The target is an HTH lysR-type domain-containing protein from Actinomycetes.

Target sequence, whose residues are written without a prefix: MSLTALRVFRAVAEQGTFTTAAASLGYTQSAVSRQIAAIERVAGAELLERRRDGVRLTAAGRVVMRCAAVVLDEIDATARELSGLPGEAGTVRLG

Starting antibody Fv, numbered sequentially along its heavy (H:) and light (L:) chains: VH: EVQLQQSGAELVRPGALVKLSCKASGFTFTSLDMHWVKQRPEQGLEWIGWINPGNGNTIYDPRFRGKASITADTSSNTAYLQLSSLTSEDAAVYYCATDDEDGTAPFLYWGQGTTLTVSA VL: DIQMTQSPSSLFASLGGKVTITCKASQDIDNNVAWFQHKPGKGPRLLIHYADELQPGIPSRFSGSGSGRDYSFSISNLEPEDIATYYCLQDLKGATFGGGTKLEIK

The predicted pose of the binder on its target:
């Protein structure tokens, strides 16, 4: 389960459509679709349900969303901590 | 079946402007990105940019900003590539392309290509 | 902007042999790489997407692999119809083709 897939999943759930999530991330719509397919394959379940007014989380989607929030927050906190280290300069790669 | 039908070959003079077209059928035009690609034998394939026909948003490769303008007309299911201030370096075959219907396989469908010749 | 550096620019190989082409992205593209075959007079043909997902109808002697920034594409049991130019493509952010690899077979 990649960090990119988790970030895409959160963006789709928050933004409500694949198109708006793609725009917010600077990704292609196809990249968003592939990342959602990848995380659903790892989860063994559909995480999003398509509707007329956008997408909704499934029950499995709500479980993964809790995990994604914790994982992504910890990764972002780690990156901030690393960039603040004295005497070190560099790019922190997340992903 | 997805089909991308491109406009015919163009012969234009340096400094002119040309507008190429790509008519789509067999899918929902507003649901998938439409790409434009330039092909010169010695330079290979170069992505120009894409448009989301549903909202009109575009992204361009920096090398084509100021050269290319991509638009779409949802009433005719047609994407357009406009090239301005033409030079010999713009002479190429231009393709339109789009993804598969579920959005996972990129650049799955291609138009037949439009040859652009630039001569005095 | 994401750059794709494809190597080599040309290749000579023997029928029945194996060749490998590489692409390196300027940043992580998380398997958002596709491989295309391009023959003169035809539009490009998608062979592989998402680094290693073989398109339907493409022979299994074509394969892809890689992760992060580094990706590879291989053809085994080379056949005469494999003479073509091959391209990688990233499509995570916009799209970028590699410079291409012209394959010739003796």
């Amino acid at each position: 389960m990649s960090l990119t897939a988790l970030r895409v999943f959160r963006a789709v759930a928050e933004q409500g459509t694949f198109t708006t999530a793609a725009a917010s991330l600077g990704y292609t719509q196809s990249a968003v679709s592939r990342q959602i397919a990848a995380i659903e394959r790892v989860a063994g379940a559909e995480l999003l349900e398509r509707r007329r007014d956008g997408v909704r989380l499934t029950a499995a989607g709500r479980v993964v969303m809790r995990c994604a929030a914790v994982v992504l927050d910890e990764i972002d906190a780690t990156a901030r901590e690393l960039s603040g280290l004295p005497g070190e300069a560099g790019t922190v790669r997340l992903g | 079946e997805v089909q991308l039908q491109q406009s015919g070959a163009e012969l234009v003079r340096p400094g002119a402007l040309v507008k190429l077209s790509c008519k789509a059928s067999g899918f929902t035009f507003t649901s998938l990105d439409m790409h434009w690609v330039k092909q010169r034998p010695e330079q290979g394939l170069e992505w120009i940019g894409w448009i989301n026909p549903g909202n009109g948003n575009t992204i361009y490769d920096p090398r084509f900003r100021g050269k290319a303008s991509i638009t779409a007309d949802t009433s005719s299911n047609t994407a357009y590539l406009q090239l301005s201030s033409l030079t010999s370096e713009d002479a190429a075959v231009y393709y339109c392309a789009t993804d598969d219907e579920d959005g996972t396989a990129p650049f799955l469908y291609w138009g037949q290509g439009t040859t652009l010749t630039v001569s005095a | 902007d994401i750059q794709m550096t494809q190597s080599p620019s040309s290749l000579f190989a023997s029928l029945g042999g194996k060749v490998t082409i590489t692409c390196k992205a300027s940043q992580d593209i998380d398997n958002n790489v596709a491989w295309f075959q391009h023959k003169p007079g035809k539009g490009p043909r998608l062979l592989i997407h998402y680094a290693d997902e073989l398109q339907p109808g493409i022979p299994s002697r074509f394969s892809g692999s890689g992760s992060g920034r580094d990706y590879s594409f291989s053809i085994s049991n080379l056949e005469p119809e494999d003479i073509a130019t091959y391209y990688c493509l990233q499509d995570l952010k916009g799209a970028t083709f590699g410079g291409g690899t012209k394959l010739e077979i003796k």

All structures and binding effects here are computed predictions, not measurements.

## Mutant 1

Q: If L:Tyr50 to Trp were adopted, would it be worth keeping for binding?

A: Not especially; predicted binding barely changes. In CDR-L2, Tyr rests against the target's Arg34 and Ala38, and the larger Trp ring reaches the same residues. The template, meaning the best design so far, remains the starting antibody.

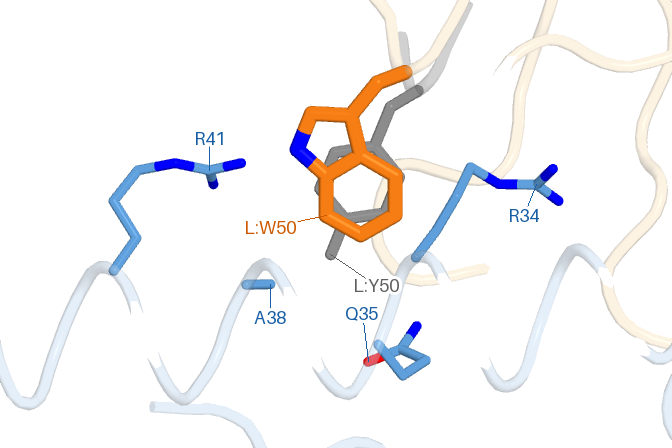
L:Tyr50 to Trp beside Arg34 and Ala38, with the old side chain gray, the new one orange and target residues blue. Throughout, dashed lines are the polar contacts of just the one model drawn; only those that persist from model to model count as bonds in the text.

## Mutant 2

Q: Does L:Tyr50 to Arg leave binding intact?

A: No, it is predicted to impair binding, and the antibody can no longer be placed reliably on the target. Arg gives up the ring that lies against Arg34 and Ala38 and brings positive charge to an arginine-bearing helix, which plausibly repels it. Tyr stays.

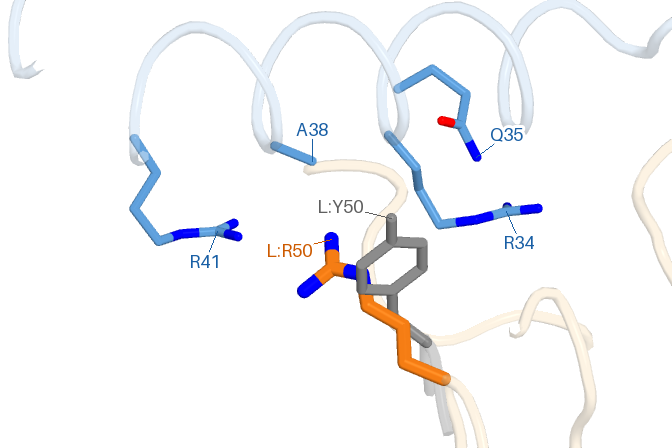
L:Tyr50 to Arg, with Arg34, Ala38 and Arg41.

## Mutant 3

Q: H:Gly103 to Lys would impair recognition of the target. True?

A: Not true; recognition is predicted to improve. This CDR-H3 glycine offers only a backbone hydrogen bond to Ser30, whereas Lys lays a side chain against that residue. H:Asp33 also gains a hydrogen bond to Gln29, although H:Thr104 loses its packing with Arg34 and L:Tyr50 its contact with Ala38. Better coverage of Gln29 and Ser30 may outweigh those losses. This becomes the template.

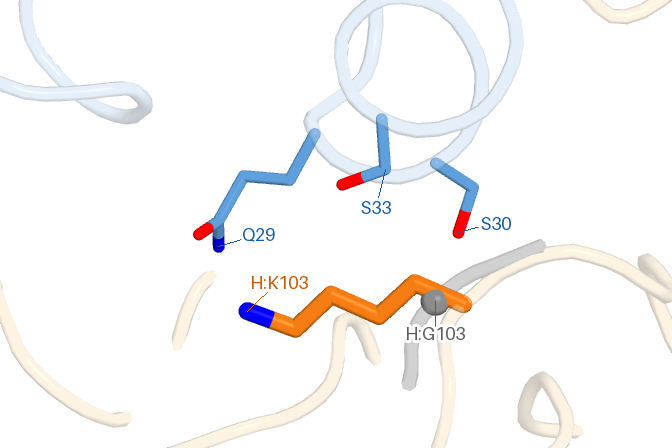
H:Gly103 to Lys, with Gln29, Ser30 and Ser33.

## Mutant 4

Q: What verdict would you give L:Asp30 to Gln together with L:Tyr50 to Phe?

A: Favourable; predicted binding goes up. In CDR-L1, Gln keeps Asp's hydrogen bond to Ser2 and contact with Thr4, and now bonds to Gln35 through backbone. Phe, lacking Tyr's hydroxyl, covers the nonpolar Ala38 as well as Arg34. Nearby, L:Asn32 gains contact with Ala31 and L:Leu92 a backbone hydrogen bond with Thr28, while H:Trp50 loses touch with Thr28. Neither mutation can be credited alone, and both enter the template.

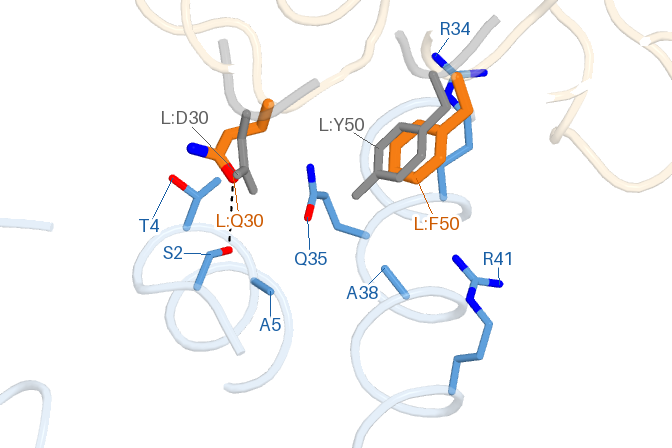
L:Asp30 to Gln and L:Tyr50 to Phe, with Ser2, Thr4, Arg34, Gln35 and Ala38.

## Mutant 5

Q: Would H:Thr104 to Leu be worth keeping for binding?

A: Yes, predicted binding improves with it. Thr contributes only a backbone hydrogen bond to Arg34. Leu preserves that bond and nestles against Ser33, Arg34 and Ala37. Its longer, nonpolar side chain probably buries helix surface that Thr leaves uncovered. Leu joins the template.

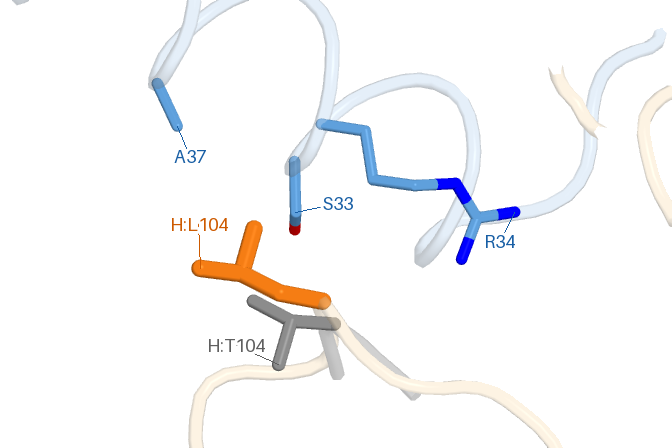
H:Thr104 to Leu, with Ser33, Arg34 and Ala37.

## Mutant 6

Q: Do H:Lys103 to His, H:Pro106 to Thr and L:Gly94 to Leu together leave binding intact?

A: Yes, and they are predicted to improve it. In CDR-H3, Pro only grazes Arg34, whereas Thr hydrogen-bonds to it. His retains the backbone bond to Ser30 but gives up Lys's bond to Gln29 and its packing against both residues. H:Asp99 also loses its bond to Ser30. In CDR-L3, Leu hardly reaches Thr28, much like Gly. The new bond to Arg34 is a plausible source of the gain, though it is not tested alone. All three mutations carry forward.

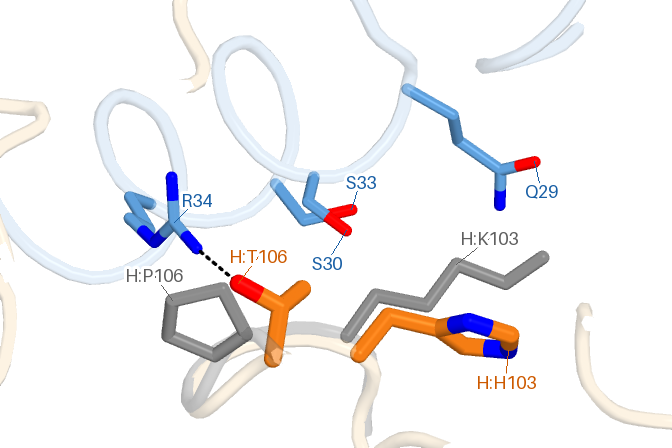
H:Lys103 to His and H:Pro106 to Thr, with Gln29, Ser30 and Arg34.

## Mutant 7

Q: Combining H:Asn52 to His, H:Leu104 to Thr and L:Asn32 to Asp would impair recognition. True?

A: True, predicted recognition is greatly impaired. Asp turns Asn's hydrogen bond with Arg34 into a salt bridge, and His in CDR-H2 brushes Thr19 where Asn had no steady contact. But Thr forfeits Leu's hold on Ser33, Arg34 and Ala37. The antibody shifts, and although some hydrogen bonds form elsewhere, H:Thr106 loses Arg34 and L:Gln30 loses its contacts with Tyr27. Given mutant 5, removing Leu probably contributes. The template stands.

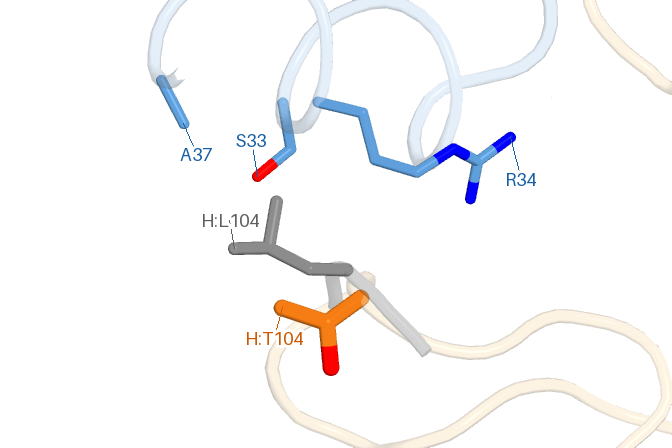
H:Leu104 to Thr, with Ser33, Arg34 and Ala37.

## Mutant 8

Q: What verdict would you give L:Asp91 to Lys for binding the target?

A: Unfavourable; predicted binding falls steeply. This CDR-L3 aspartate forms a salt bridge with Arg34. Lys keeps the backbone hydrogen bond to Thr28 and adds a bond to Ser30, but replaces an attracting charge with a repelling one, the likely cause. H:His103 and H:Leu104 also lose their backbone bonds to the target. Asp is retained.

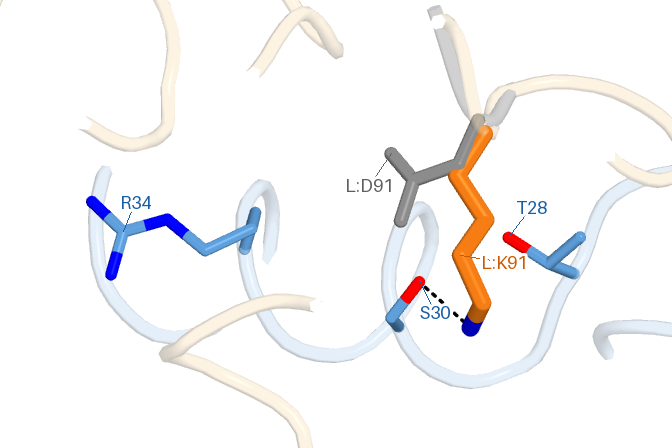
L:Asp91 to Lys, with Thr28, Ser30 and Arg34.

## Mutant 9

Q: Would L:Phe50 to Tyr with L:Leu92 to Tyr be worth keeping?

A: No, predicted binding declines sharply. In CDR-L3, Leu lies against Tyr27 and pairs backbones with Thr28; L:Tyr92 does neither, only skimming Thr4 and Ala31. L:Tyr50 keeps Arg34 but lets go of Ala38, and L:Gln30 loses Tyr27. Since earlier templates accommodate L:Tyr50, the bulkier L:Tyr92 is the likelier cause, though unproven. Neither is adopted.

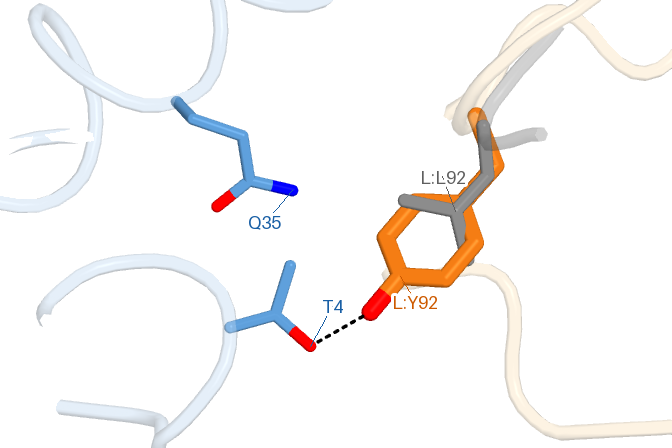
L:Leu92 to Tyr, with Thr4 and Gln35 and the old binder laid onto the new pose.

## Mutant 10

Q: Do H:Thr106 to Val and L:Asn32 to Gly together leave binding intact?

A: No, they are predicted to impair it severely, and no dependable arrangement of the complex emerges. Both original residues hydrogen-bond to Arg34, and Asn also touches Ala31. Val resembles Thr in shape but lacks its hydroxyl, while Gly has no side chain. Depriving Arg34 of both partners is a reasonable explanation, but their shares cannot be separated. The template is unchanged.

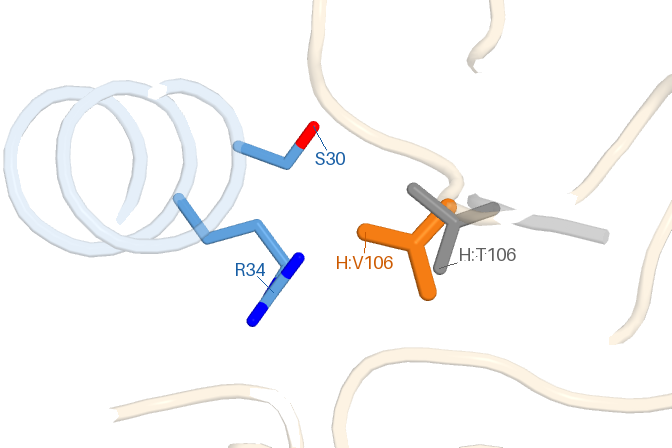
H:Thr106 to Val, with Ser30 and Arg34.

## Mutant 11

Q: L:Phe50 to Trp plus L:Leu94 to Met would impair recognition. True?

A: Not true; predicted recognition stays about steady. Trp extends Phe's contact with Arg34 and Ala38 to Ala37 and Arg41, while Met, like Leu, scarcely meets Thr28. Meanwhile L:Gln30 loses its packing with Thr4 and Tyr27 and its backbone bond with Gln35, which may cancel the gain. The template keeps Phe and Leu.

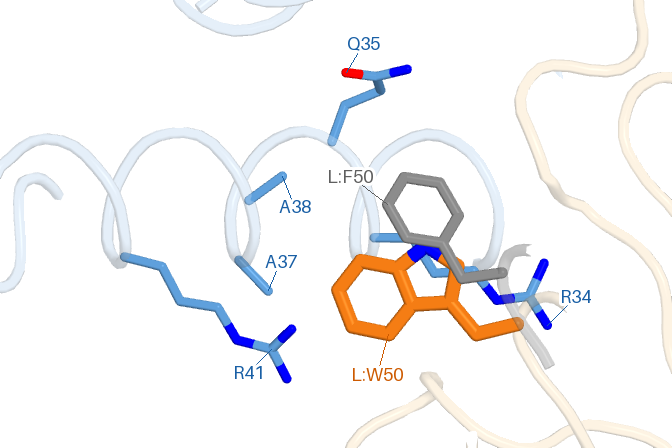
L:Phe50 to Trp, with Arg34, Ala37, Ala38 and Arg41.

## Mutant 12

Q: What verdict would you give L:Asn32 to Phe with L:Phe50 to Val?

A: Unfavourable; predicted binding goes far down, and the antibody's placement becomes uncertain. L:Phe32 cannot supply Asn's hydrogen bond to Arg34 and may crowd Ala31. Val is probably too short to cover Arg34 and Ala38 as a ring does. Either could be responsible, and both are dropped.

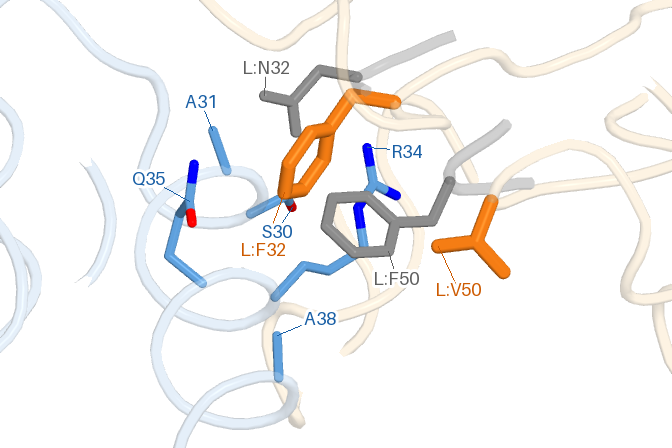
L:Asn32 to Phe and L:Phe50 to Val, with Ala31, Arg34 and Ala38.

## Mutant 13

Q: Would H:His103 to Lys, H:Thr106 to Tyr and L:Lys93 to Arg be worth keeping together?

A: No, predicted binding declines greatly. H:Lys103 keeps the backbone bond to Ser30 and touches Gln29. In CDR-L3, Arg keeps Lys's contact with Tyr27 and adds a bond to the Gly26 backbone. Tyr, however, lies against Thr28 and Ser30 instead of bonding to Arg34, and H:Leu104 and L:Gln30 shed contacts. Losing Thr's bond may matter most, though no mutant isolates it. None carries forward.

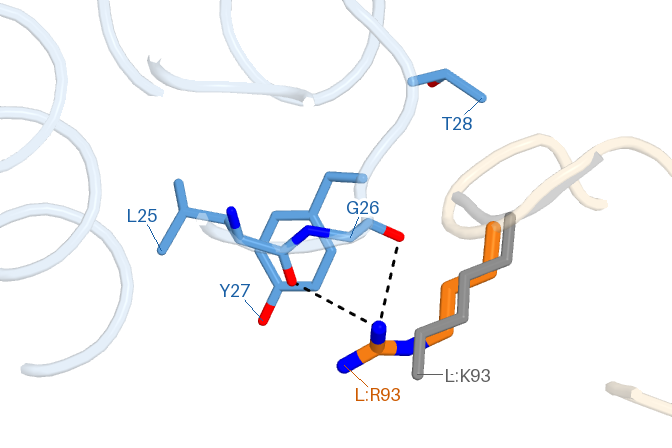
L:Lys93 to Arg, with Leu25, Gly26 and Tyr27.

## Mutant 14

Q: Does H:His103 to Ile leave binding intact?

A: No, it is predicted to impair binding. The backbone hydrogen bond to Ser30 disappears, and Ile makes only glancing contact with Gln29, Ser30 and Ser33. Gly, Lys and His can each support that bond, so branching next to the backbone may hinder it, and a nonpolar side chain offers these polar neighbours little. His stays.

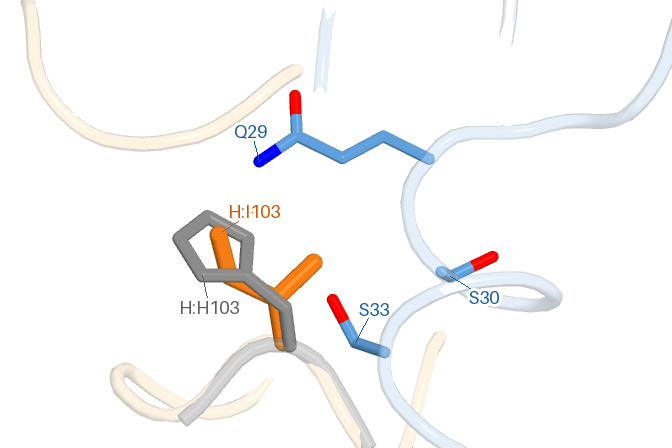
H:His103 to Ile, with Gln29, Ser30 and Ser33.

## Mutant 15

Q: Combining H:Leu104 to Phe, L:Leu92 to Tyr and L:Lys93 to Arg would impair recognition. True?

A: True, predicted recognition suffers greatly. The mutated residues' own contacts hardly explain it: Phe keeps Arg34 and Ala37, losing only Ser33; Tyr keeps Leu's contacts and adds a hydrogen bond to Tyr27; Arg adds bonds to the Leu25 and Gly26 backbone. Elsewhere, though, H:Thr106 loses Arg34 and L:Gln30 loses Tyr27, suggesting that the larger side chains disturb the surrounding fit. The template stands.

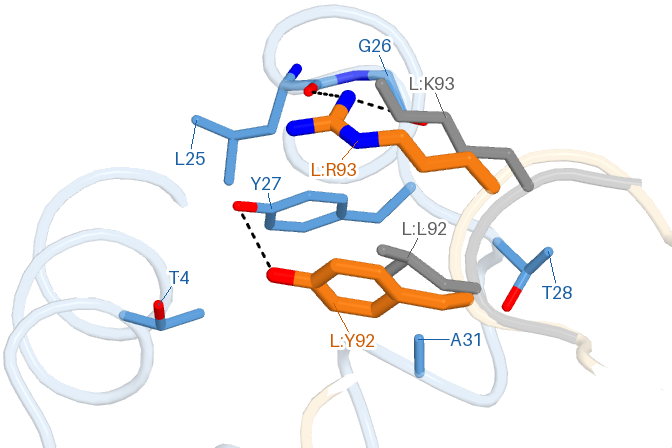
L:Leu92 to Tyr and L:Lys93 to Arg, with Leu25, Gly26, Tyr27 and Thr28.

## What the target wants

Mutant 6 is the best overall, with a confidently modelled interface and far better predicted binding than the start. It carries H:Gly103 to His, H:Thr104 to Leu, H:Pro106 to Thr, L:Asp30 to Gln, L:Tyr50 to Phe and L:Gly94 to Leu.

Final sequence: VH: EVQLQQSGAELVRPGALVKLSCKASGFTFTSLDMHWVKQRPEQGLEWIGWINPGNGNTIYDPRFRGKASITADTSSNTAYLQLSSLTSEDAAVYYCATDDEDHLATFLYWGQGTTLTVSA VL: DIQMTQSPSSLFASLGGKVTITCKASQDIQNNVAWFQHKPGKGPRLLIHFADELQPGIPSRFSGSGSGRDYSFSISNLEPEDIATYYCLQDLKLATFGGGTKLEIK

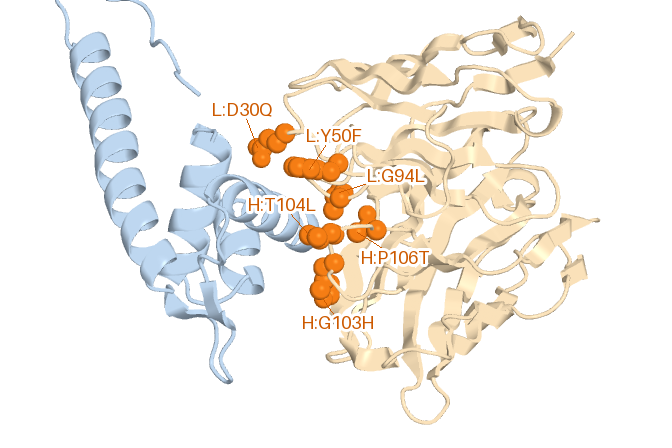
The final complex, with the target pale blue, the binder pale orange and side chains that differ from the start as orange spheres.

The predictions favour surrounding Arg34 with a negative charge at L:91, small hydrogen-bonding side chains at L:32 and H:106, and an aromatic ring at L:50. That ring also covers Ala38, and enlarging it to Trp brings no clear gain. Leu at H:104 covers Ser33, Arg34 and Ala37, while H:103 does well with a residue such as His that preserves the backbone bond to Ser30.

Around Tyr27 and Thr28, the favoured design has Leu at L:92, Lys at L:93 and the polar Gln at L:30, which also reaches Thr4 and Gln35. L:Glu53 forms a salt bridge with Arg41, though its importance is untested.

The predictions argue against positive charge at L:50 or L:91, Ile at H:103, and combinations that strip Arg34 of its hydrogen-bond partners. Tyr at L:92 and Arg at L:93 appear only in much poorer combinations, so they call for caution: added local contacts do not help when the surrounding fit gives way.